User: The target is a DUF1659 domain-containing protein from Paucilactobacillus: MNRTFKTAKVQLLMVGEGHDTGINRSFSHVDENATDDQIQKLGALLETITSDKFENATVTSSYRVDKK

The starting design is an antibody Fv: VH: EVQLVESGGGLVQPGGSLRLSCAASGFTVSSYVMTWVRQAPGKGLEWVSVILTPDFKFYADSVKGRFTISRHNSKNTLFLQMNSLRAEDTAVYYCARITRRPRFDVWGQGTTVTVSS VL: DIQMTQSPSSLSASVGDRVTITCRASQSIDNDLNWYQQKPGKAPKLLIFAASRLETGAPSRFSGSGSGTDFTLTISSLQPEDFATYYCQQTLTLSDMTFGQGTKLEIK

Modelled complex:
Amino acid sequence: MNRTFKTAKVQLLMVGEGHDTGINRSFSHVDENATDDQIQKLGALLETITSDKFENATVTSSYRVDKK
Amino acid sequence: EVQLVESGGGLVQPGGSLRLSCAASGFTVSSYVMTWVRQAPGKGLEWVSVILTPDFKFYADSVKGRFTISRHNSKNTLFLQMNSLRAEDTAVYYCARITRRPRFDVWGQGTTVTVSS
Amino acid sequence: DIQMTQSPSSLSASVGDRVTITCRASQSIDNDLNWYQQKPGKAPKLLIFAASRLETGAPSRFSGSGSGTDFTLTISSLQPEDFATYYCQQTLTLSDMTFGQGTKLEIK
Repeated sequence: MNRTFKTAKVQLLMVGEGHDTGINRSFSHVDENATDDQIQKLGALLETITSDKFENATVTSSYRVDKK
Repeated sequence: EVQLVESGGGLVQPGGSLRLSCAASGFTVSSYVMTWVRQAPGKGLEWVSVILTPDFKFYADSVKGRFTISRHNSKNTLFLQMNSLRAEDTAVYYCARITRRPRFDVWGQGTTVTVSS
Repeated sequence: DIQMTQSPSSLSASVGDRVTITCRASQSIDNDLNWYQQKPGKAPKLLIFAASRLETGAPSRFSGSGSGTDFTLTISSLQPEDFATYYCQQTLTLSDMTFGQGTKLEIK
């Protein structure tokens, strides 16, 4: 079985005034090797432009598994 | 006064390359989210690319793999490197600044790219 | 990706008319919806952000409403300078901030 990376998605949960239960901001086609530090910097940027607080991130990666 | 000025458009053959520049004045490019939007003749607005951080740059599917967004902080300038140009890339290209909520609050005047044999 | 559909594609109206333009998102975008005005040969100009908030310097005759998937731009009393094409834009997905196809407003 060969596993080939297809795509990754990052969802940042942002909470604040008007978004008390949170809103997810999603980023598709993220690099397979995105680091926690890079995601934290993205979260800090989003706090700046949305005025919401960055609560957590969910990273989802998809792979294709081929026989052989 | 806050201003964006695009340059680098022109006539180019299919398969060619161009680099667009977007010079900012009145604010620091690295303090904002910057984006490119294009408009083909007689058509609507099409989002092209955004740079959120140096590590998070995103592209419309129609340009992915061919276009690269970047910025040079010392020059206070945003760039769009366009490679492997196609006829459907013919458009006016705008740069824009993204501010809170988020919204595109400042736009340049546009620079025209024509891809034709 | 999120598709944005505007209605109508074009309309004609008289000075003083109340004009309504709609925008529908293919999935919920909460209130992350902006409206832009574009005059021929000019860059777009932001009018409304966050579905209903008027941008500084935009005329008070413009208003926006809606949330989720259905949004409306209203001009309460059409002026001659409102001749333009209007675009909605979603910004929920910052990796793909799609525009509607536009609504051309012409004065009779």

Where does the antibody sit?

Expert: It spans a helical face of the target and the neighbouring strand. Heavy CDR-H2 lies against target Phe27, Val30, Gln38, Ile39 and Leu42, and CDR-H3 reaches target Thr48 and Ile49. The light chain covers the strand, where its Asp32 forms a salt bridge with target Arg25. Numbering is sequential along each chain. All structures and effects here come from computation, not from experiment.

User: What happens on changing heavy aspartate 55 to serine?

Expert: The mutation is predicted to improve binding, and this candidate becomes the incumbent. In CDR-H2, Asp55 rests against target Gln38 and hydrogen-bonds to it, and Ser55 does both too. Elsewhere, light Leu94 loses contact with target Phe27. The contacts do not explain the gain, though a neutral hydroxyl may cost less to bury than a carboxylate.

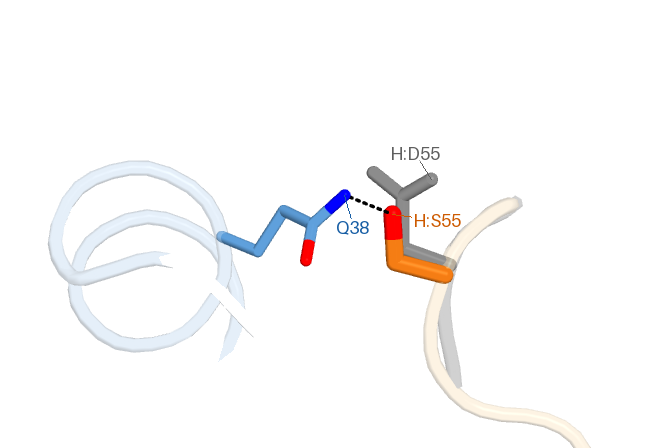
Heavy aspartate 55 to serine beside target Gln38, with the old side chain gray, the new one orange and the target's residues blue. Throughout, dashed lines are the polar contacts of just the one model drawn; a bond that most other predictions lack is treated as absent in the text.

User: And heavy phenylalanine 56 to histidine?

Expert: Predicted affinity falls sharply. Phe56, also in CDR-H2, nestles among target Val30, Gln38, Ile39 and Leu42. With histidine, the antibody cannot be placed reliably, so its contacts are unknown. A smaller, polar ring plausibly suits this mostly hydrophobic patch poorly.

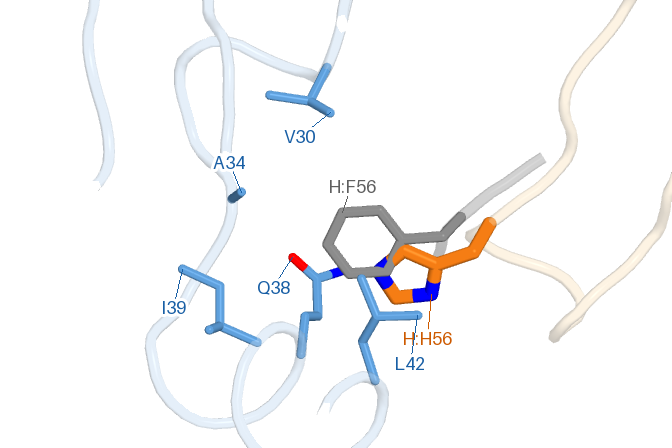
Heavy phenylalanine 56 to histidine, with target Val30, Ala34, Gln38, Ile39 and Leu42.

User: What about heavy arginine 100 to leucine?

Expert: The predicted effect is negative, so the incumbent stays. In CDR-H3, Arg100 hydrogen-bonds to target Ser51, whereas Leu100 leans on target Ile49. The light chain gains contacts with target Ile23 and Phe27, but heavy Leu52 parts from target Leu45, and heavy Pro102 from target Ile49. The new packing apparently does not repay these losses.

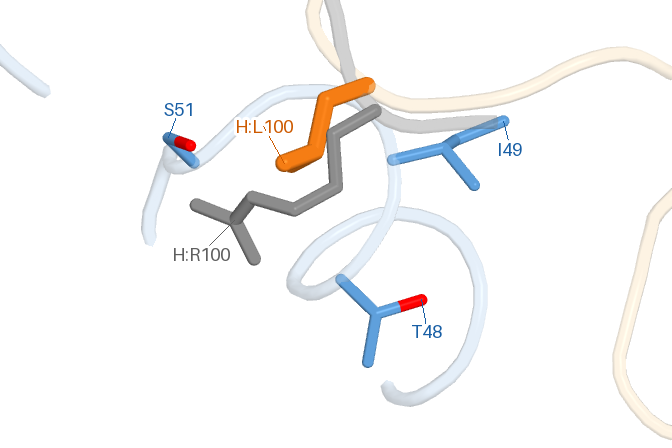
Heavy arginine 100 to leucine, with target Thr48, Ile49 and Ser51.

User: How does heavy proline 102 to isoleucine fare?

Expert: The modelled interface improves, and the mutation joins heavy Ser55 in the incumbent. Pro102 simply lies against target Ile49. Ile102 makes a backbone-to-backbone hydrogen bond with that residue and contacts target Thr50. Proline lacks an amide hydrogen and restricts the backbone, so replacing it may let CDR-H3 pair more closely with the target. Heavy Thr53 also reaches target Leu45, and light Asp30 and Leu92 meet target Ile23.

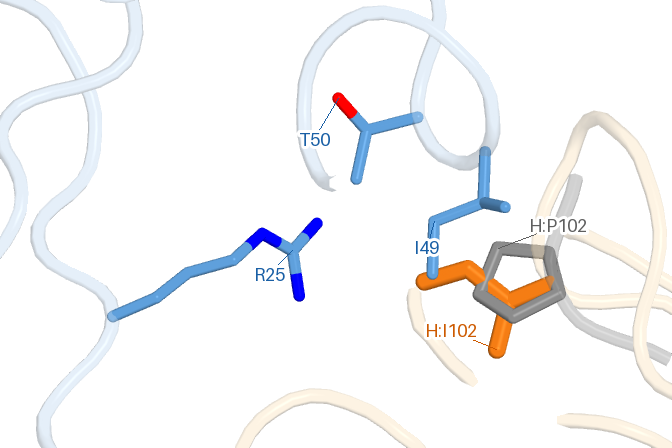
Heavy proline 102 to isoleucine, with target Arg25, Ile49 and Thr50.

User: What does heavy phenylalanine 56 to leucine do?

Expert: It is predicted to destabilize the complex greatly. Where the ring touches target Val30, Gln38, Ile39 and Leu42, leucine reaches only Leu42. Nearby, heavy Leu52 and Thr53 lose target Leu42, and Thr53 also loses target Leu45. Being hydrophobic seems insufficient here: the broad, flat ring may also help seat the surrounding loop.

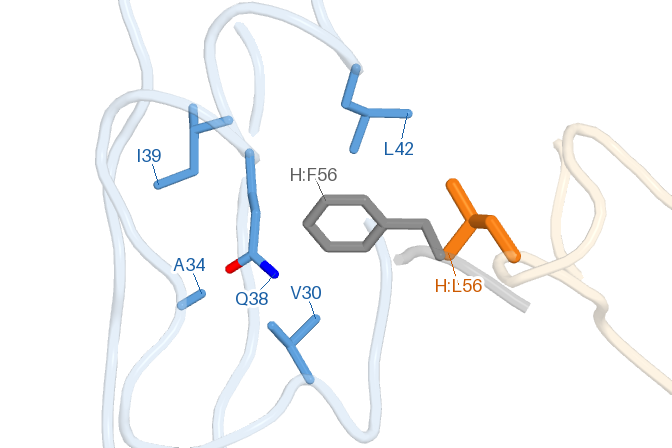
Heavy phenylalanine 56 to leucine, with target Val30, Ala34, Gln38, Ile39 and Leu42.

User: And heavy valine 33 to phenylalanine?

Expert: The modelled interface deteriorates severely. Val33, in CDR-H1, sits against target Leu45 and Ile49. Phenylalanine keeps both and adds target Leu46, while light Ser95 gains a hydrogen bond to the backbone of target Ser28. However, heavy Ile102 loses its backbone bond to target Ile49, and heavy Leu52 and Thr53 lose some helix contacts. The bulkier side chain probably pushes neighbouring loops out of place.

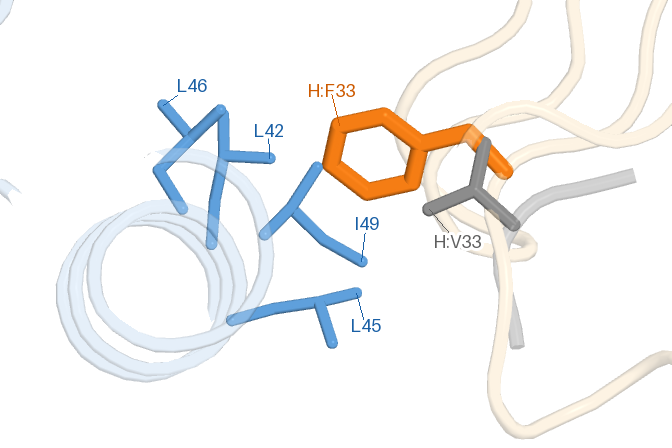
Heavy valine 33 to phenylalanine, with target Leu42, Leu45, Leu46 and Ile49.

User: What about combining heavy threonine 99 to valine, heavy arginine 100 to leucine, heavy arginine 101 to tyrosine and light isoleucine 29 to valine?

Expert: Predicted affinity rises, and all four mutations pass into the incumbent. Heavy Arg100 by now only grazes target Thr48, Ile49 and Ser51, whereas Leu100 settles against Ile49 and Thr50. Heavy Tyr101 keeps the arginine's backbone bond to target Ile49 and adds contact with target Ser51. Heavy position 99 skims target Ile49 either way, and light position 29 has no lasting target contact. Elsewhere, light Leu94 gains target Leu46, and heavy Lys64 loses a hydrogen bond to target His29.

Uncharged packing may suit this helix end better than the arginines do, but no single mutation can be credited. Heavy Leu100 alone is predicted to impair binding in an earlier incumbent, so either its surroundings matter or the other mutations outweigh it.

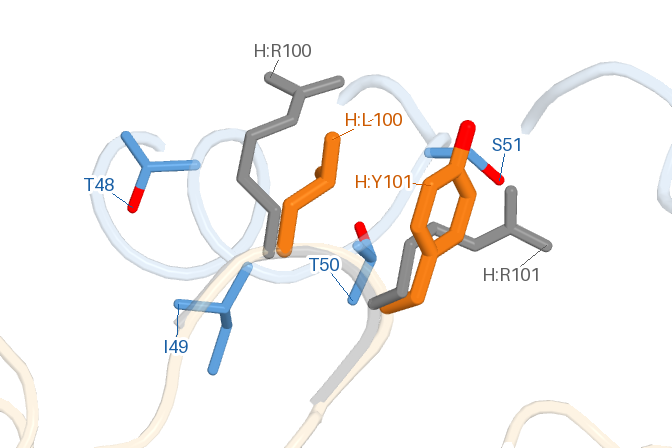
Heavy arginine 101 to tyrosine and arginine 100 to leucine, with target Thr48, Ile49, Thr50 and Ser51.

User: What comes of light asparagine 31 to aspartate?

Expert: Predicted affinity is essentially unchanged, and the incumbent stands. Asn31, in CDR-L1, only brushes target His19, and Asp31 makes no persistent contact. Heavy Leu100 shifts from target Thr50 to Ser51. Light position 31 seems too peripheral for the added charge to matter.

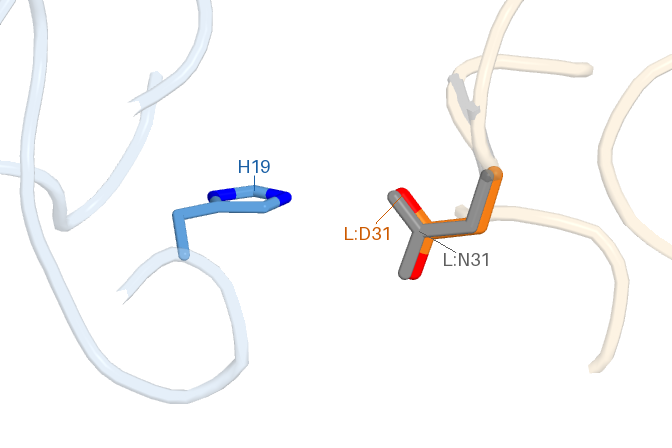
Light asparagine 31 to aspartate, with target His19.

User: And light leucine 94 to methionine?

Expert: The predicted effect is neutral, so leucine stays. In CDR-L3, Leu94 contacts target Phe27 and Leu46, while Met94 contacts Phe27 and Ile49. Heavy Phe58 gains target Val30 and heavy Lys64 regains its bond to target His29, with no net benefit. This looks like an even exchange between similarly sized hydrophobic side chains.

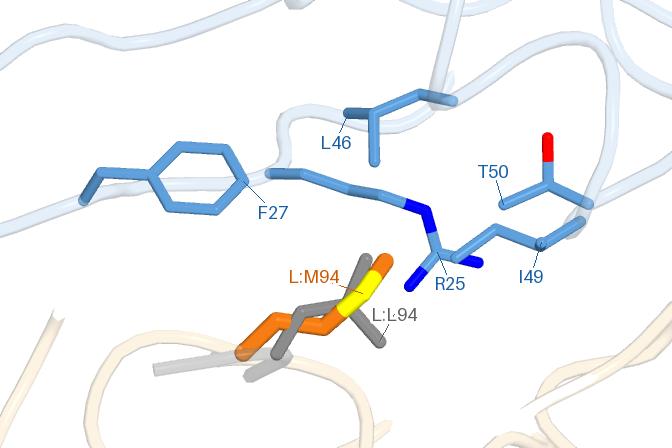
Light leucine 94 to methionine, with target Arg25, Phe27, Leu46, Ile49 and Thr50.

User: How about light threonine 93 to glutamate?

Expert: The modelled interface holds about level, and the mutation is not kept. Thr93, in CDR-L3, has no regular contact with the target, and Glu93 only just reaches target Ser26. Heavy Phe58 again picks up target Val30. The glutamate probably remains mostly in solvent.

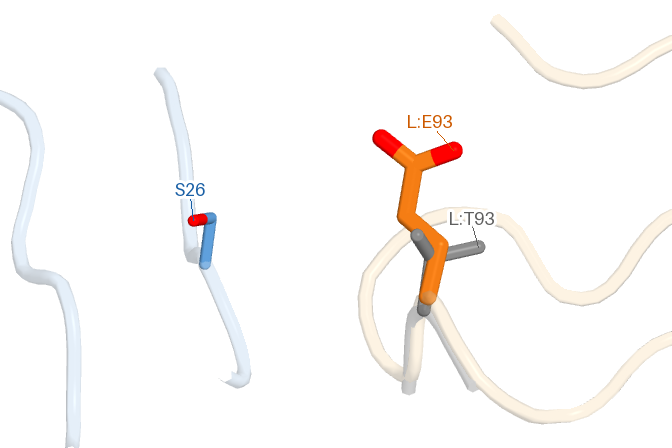
Light threonine 93 to glutamate, with target Ser26.

User: What does heavy valine 33 to tryptophan do?

Expert: It is predicted to impair binding severely. Trp33 contacts target Leu45 and Ile49, just as valine does. Heavy Phe56 and Ile98 gain helix contacts, but heavy Leu52 comes away from target Phe27 and Leu42, and heavy Thr53 also loses Leu42. As with phenylalanine, a large ring here appears to disturb how CDR-H2 sits.

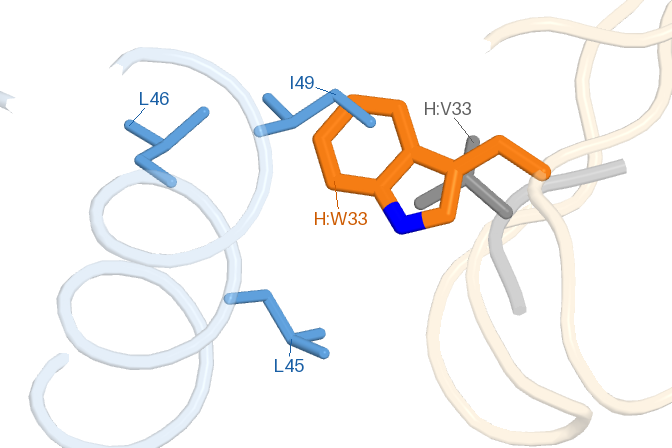
Heavy valine 33 to tryptophan, with target Leu45, Leu46 and Ile49.

User: And heavy phenylalanine 58 to lysine?

Expert: The predicted effect is strongly negative. Phe58, in CDR-H2, lies against target Phe27. Lysine keeps that contact and adds a hydrogen bond to the backbone of target Ser28, while light Leu94 loses target Leu46. These changes hardly explain so large a drop. Possibly a flexible, charged chain is a poor substitute for one aromatic ring meeting another.

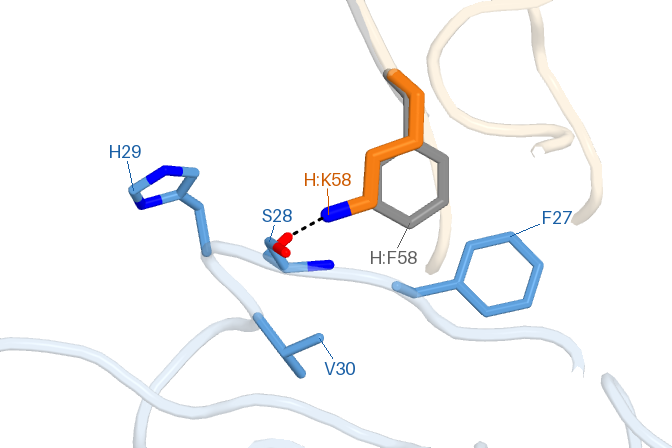
Heavy phenylalanine 58 to lysine, with target Phe27, Ser28, His29 and Val30.

User: What happens with heavy phenylalanine 56 to alanine?

Expert: Predicted affinity falls. Ala56 gives up target Val30, Gln38 and Ile39 and scarcely reaches Leu42. Heavy Thr53 loses target Leu42 and heavy Ser55 its hydrogen bond to target Gln38, though light Ser95 gains target Phe27. Removing the ring likely leaves the patch uncovered. The penalty is milder than for histidine or leucine, each set against a different incumbent, so it does not simply track size.

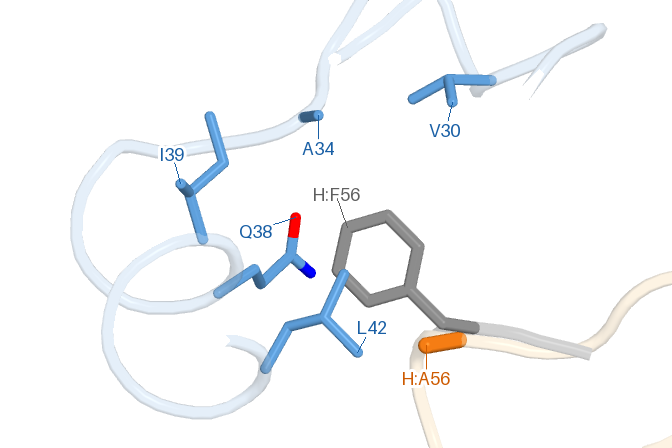
Heavy phenylalanine 56 to alanine, with target Val30, Ala34, Gln38, Ile39 and Leu42.

User: What about combining heavy valine 33 to glycine, heavy serine 55 to tyrosine, heavy phenylalanine 58 to histidine and light leucine 92 to histidine?

Expert: This candidate is predicted to destabilize the complex. Heavy Gly33 retains only a trace of valine's contact with target Leu45 and Ile49. Heavy Tyr55 touches target Gln38 without serine's hydrogen bond. Heavy His58 stays on target Phe27 and adds a bond to the backbone of target Ser26. Light His92, like leucine, contacts target Ile23 and bonds through its backbone to target Arg25.

Heavy Phe56 and Ile98 gain contacts, while heavy Thr53 and Leu100 lose some and light Asp30 loses its bond to target His19. Thinner helix packing and lost hydrogen bonds may be responsible, but the mutations' effects cannot be separated.

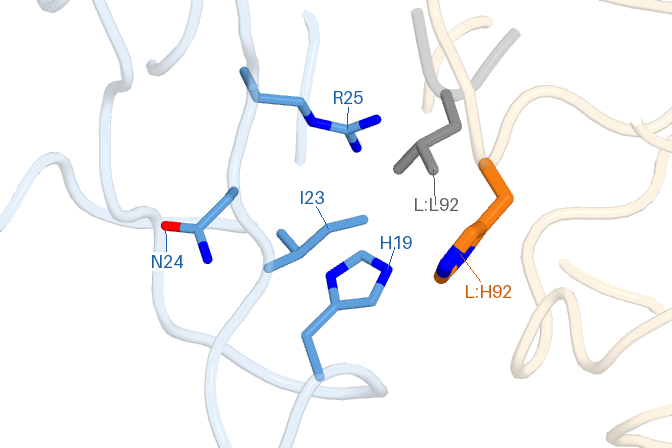
Light leucine 92 to histidine, with target His19, Ile23, Asn24 and Arg25.

User: And heavy tyrosine 101 to isoleucine?

Expert: The modelled interface deteriorates, so tyrosine stays. Both residues make the backbone bond to target Ile49 and touch target Ser51, leaving the difference unexplained by contacts. A beta-branched side chain may fit this part of CDR-H3 less comfortably.

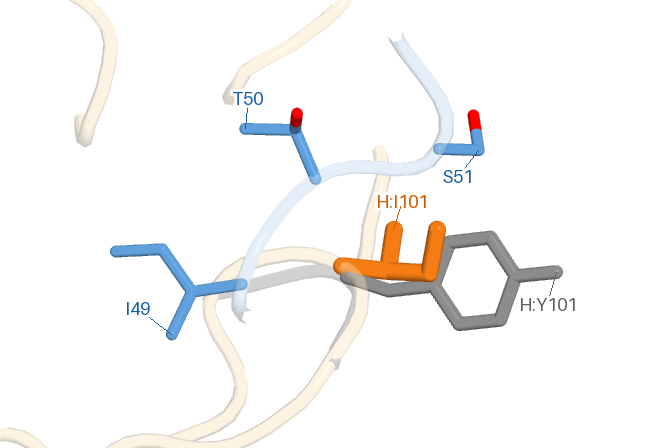
Heavy tyrosine 101 to isoleucine, with target Ile49, Thr50 and Ser51.

User: Which design is best overall?

Expert: The predictions favor the current incumbent: VH: EVQLVESGGGLVQPGGSLRLSCAASGFTVSSYVMTWVRQAPGKGLEWVSVILTPSFKFYADSVKGRFTISRHNSKNTLFLQMNSLRAEDTAVYYCARIVLYIRFDVWGQGTTVTVSS VL: DIQMTQSPSSLSASVGDRVTITCRASQSVDNDLNWYQQKPGKAPKLLIFAASRLETGAPSRFSGSGSGTDFTLTISSLQPEDFATYYCQQTLTLSDMTFGQGTKLEIK

It carries heavy Ser55, Val99, Leu100, Tyr101 and Ile102, plus light Val29. It is predicted to bind far better than the starting design, and its interface is modelled with confidence.

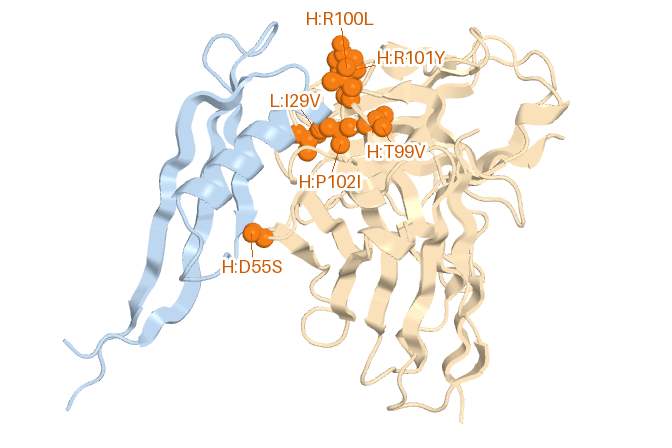
The whole final complex, with the target pale blue, the antibody pale orange and the side chains that differ from the start as orange spheres.

User: What does this target want from a binder?

Expert: The predictions favor well-fitted hydrophobic cover: heavy Phe56 over target Val30, Ile39 and Leu42, heavy Phe58 against target Phe27, and a compact heavy Val33 on target Leu45 and Ile49, with heavy Leu52 and Thr53 alongside. At heavy 55, they prefer a small, neutral hydrogen-bond partner for target Gln38. In CDR-H3, they favor backbone bonds from heavy 101 and 102 to target Ile49, with Leu100, Tyr101 and Ile102 together covering the helix end.

On the light chain, the best model retains Asp30 by target His19, Leu92 on target Ile23, and Asp32 and the CDR-L3 backbone bonded to target Arg25. Light 94 accepts leucine or methionine, and acidic residues at light 31 or 93 make little difference.

The predictions argue against large rings at heavy 33, replacing heavy Phe56, lysine at heavy 58, isoleucine at heavy 101 and proline at heavy 102. They also suggest that an added contact is worth little when neighbouring loops lose their fit.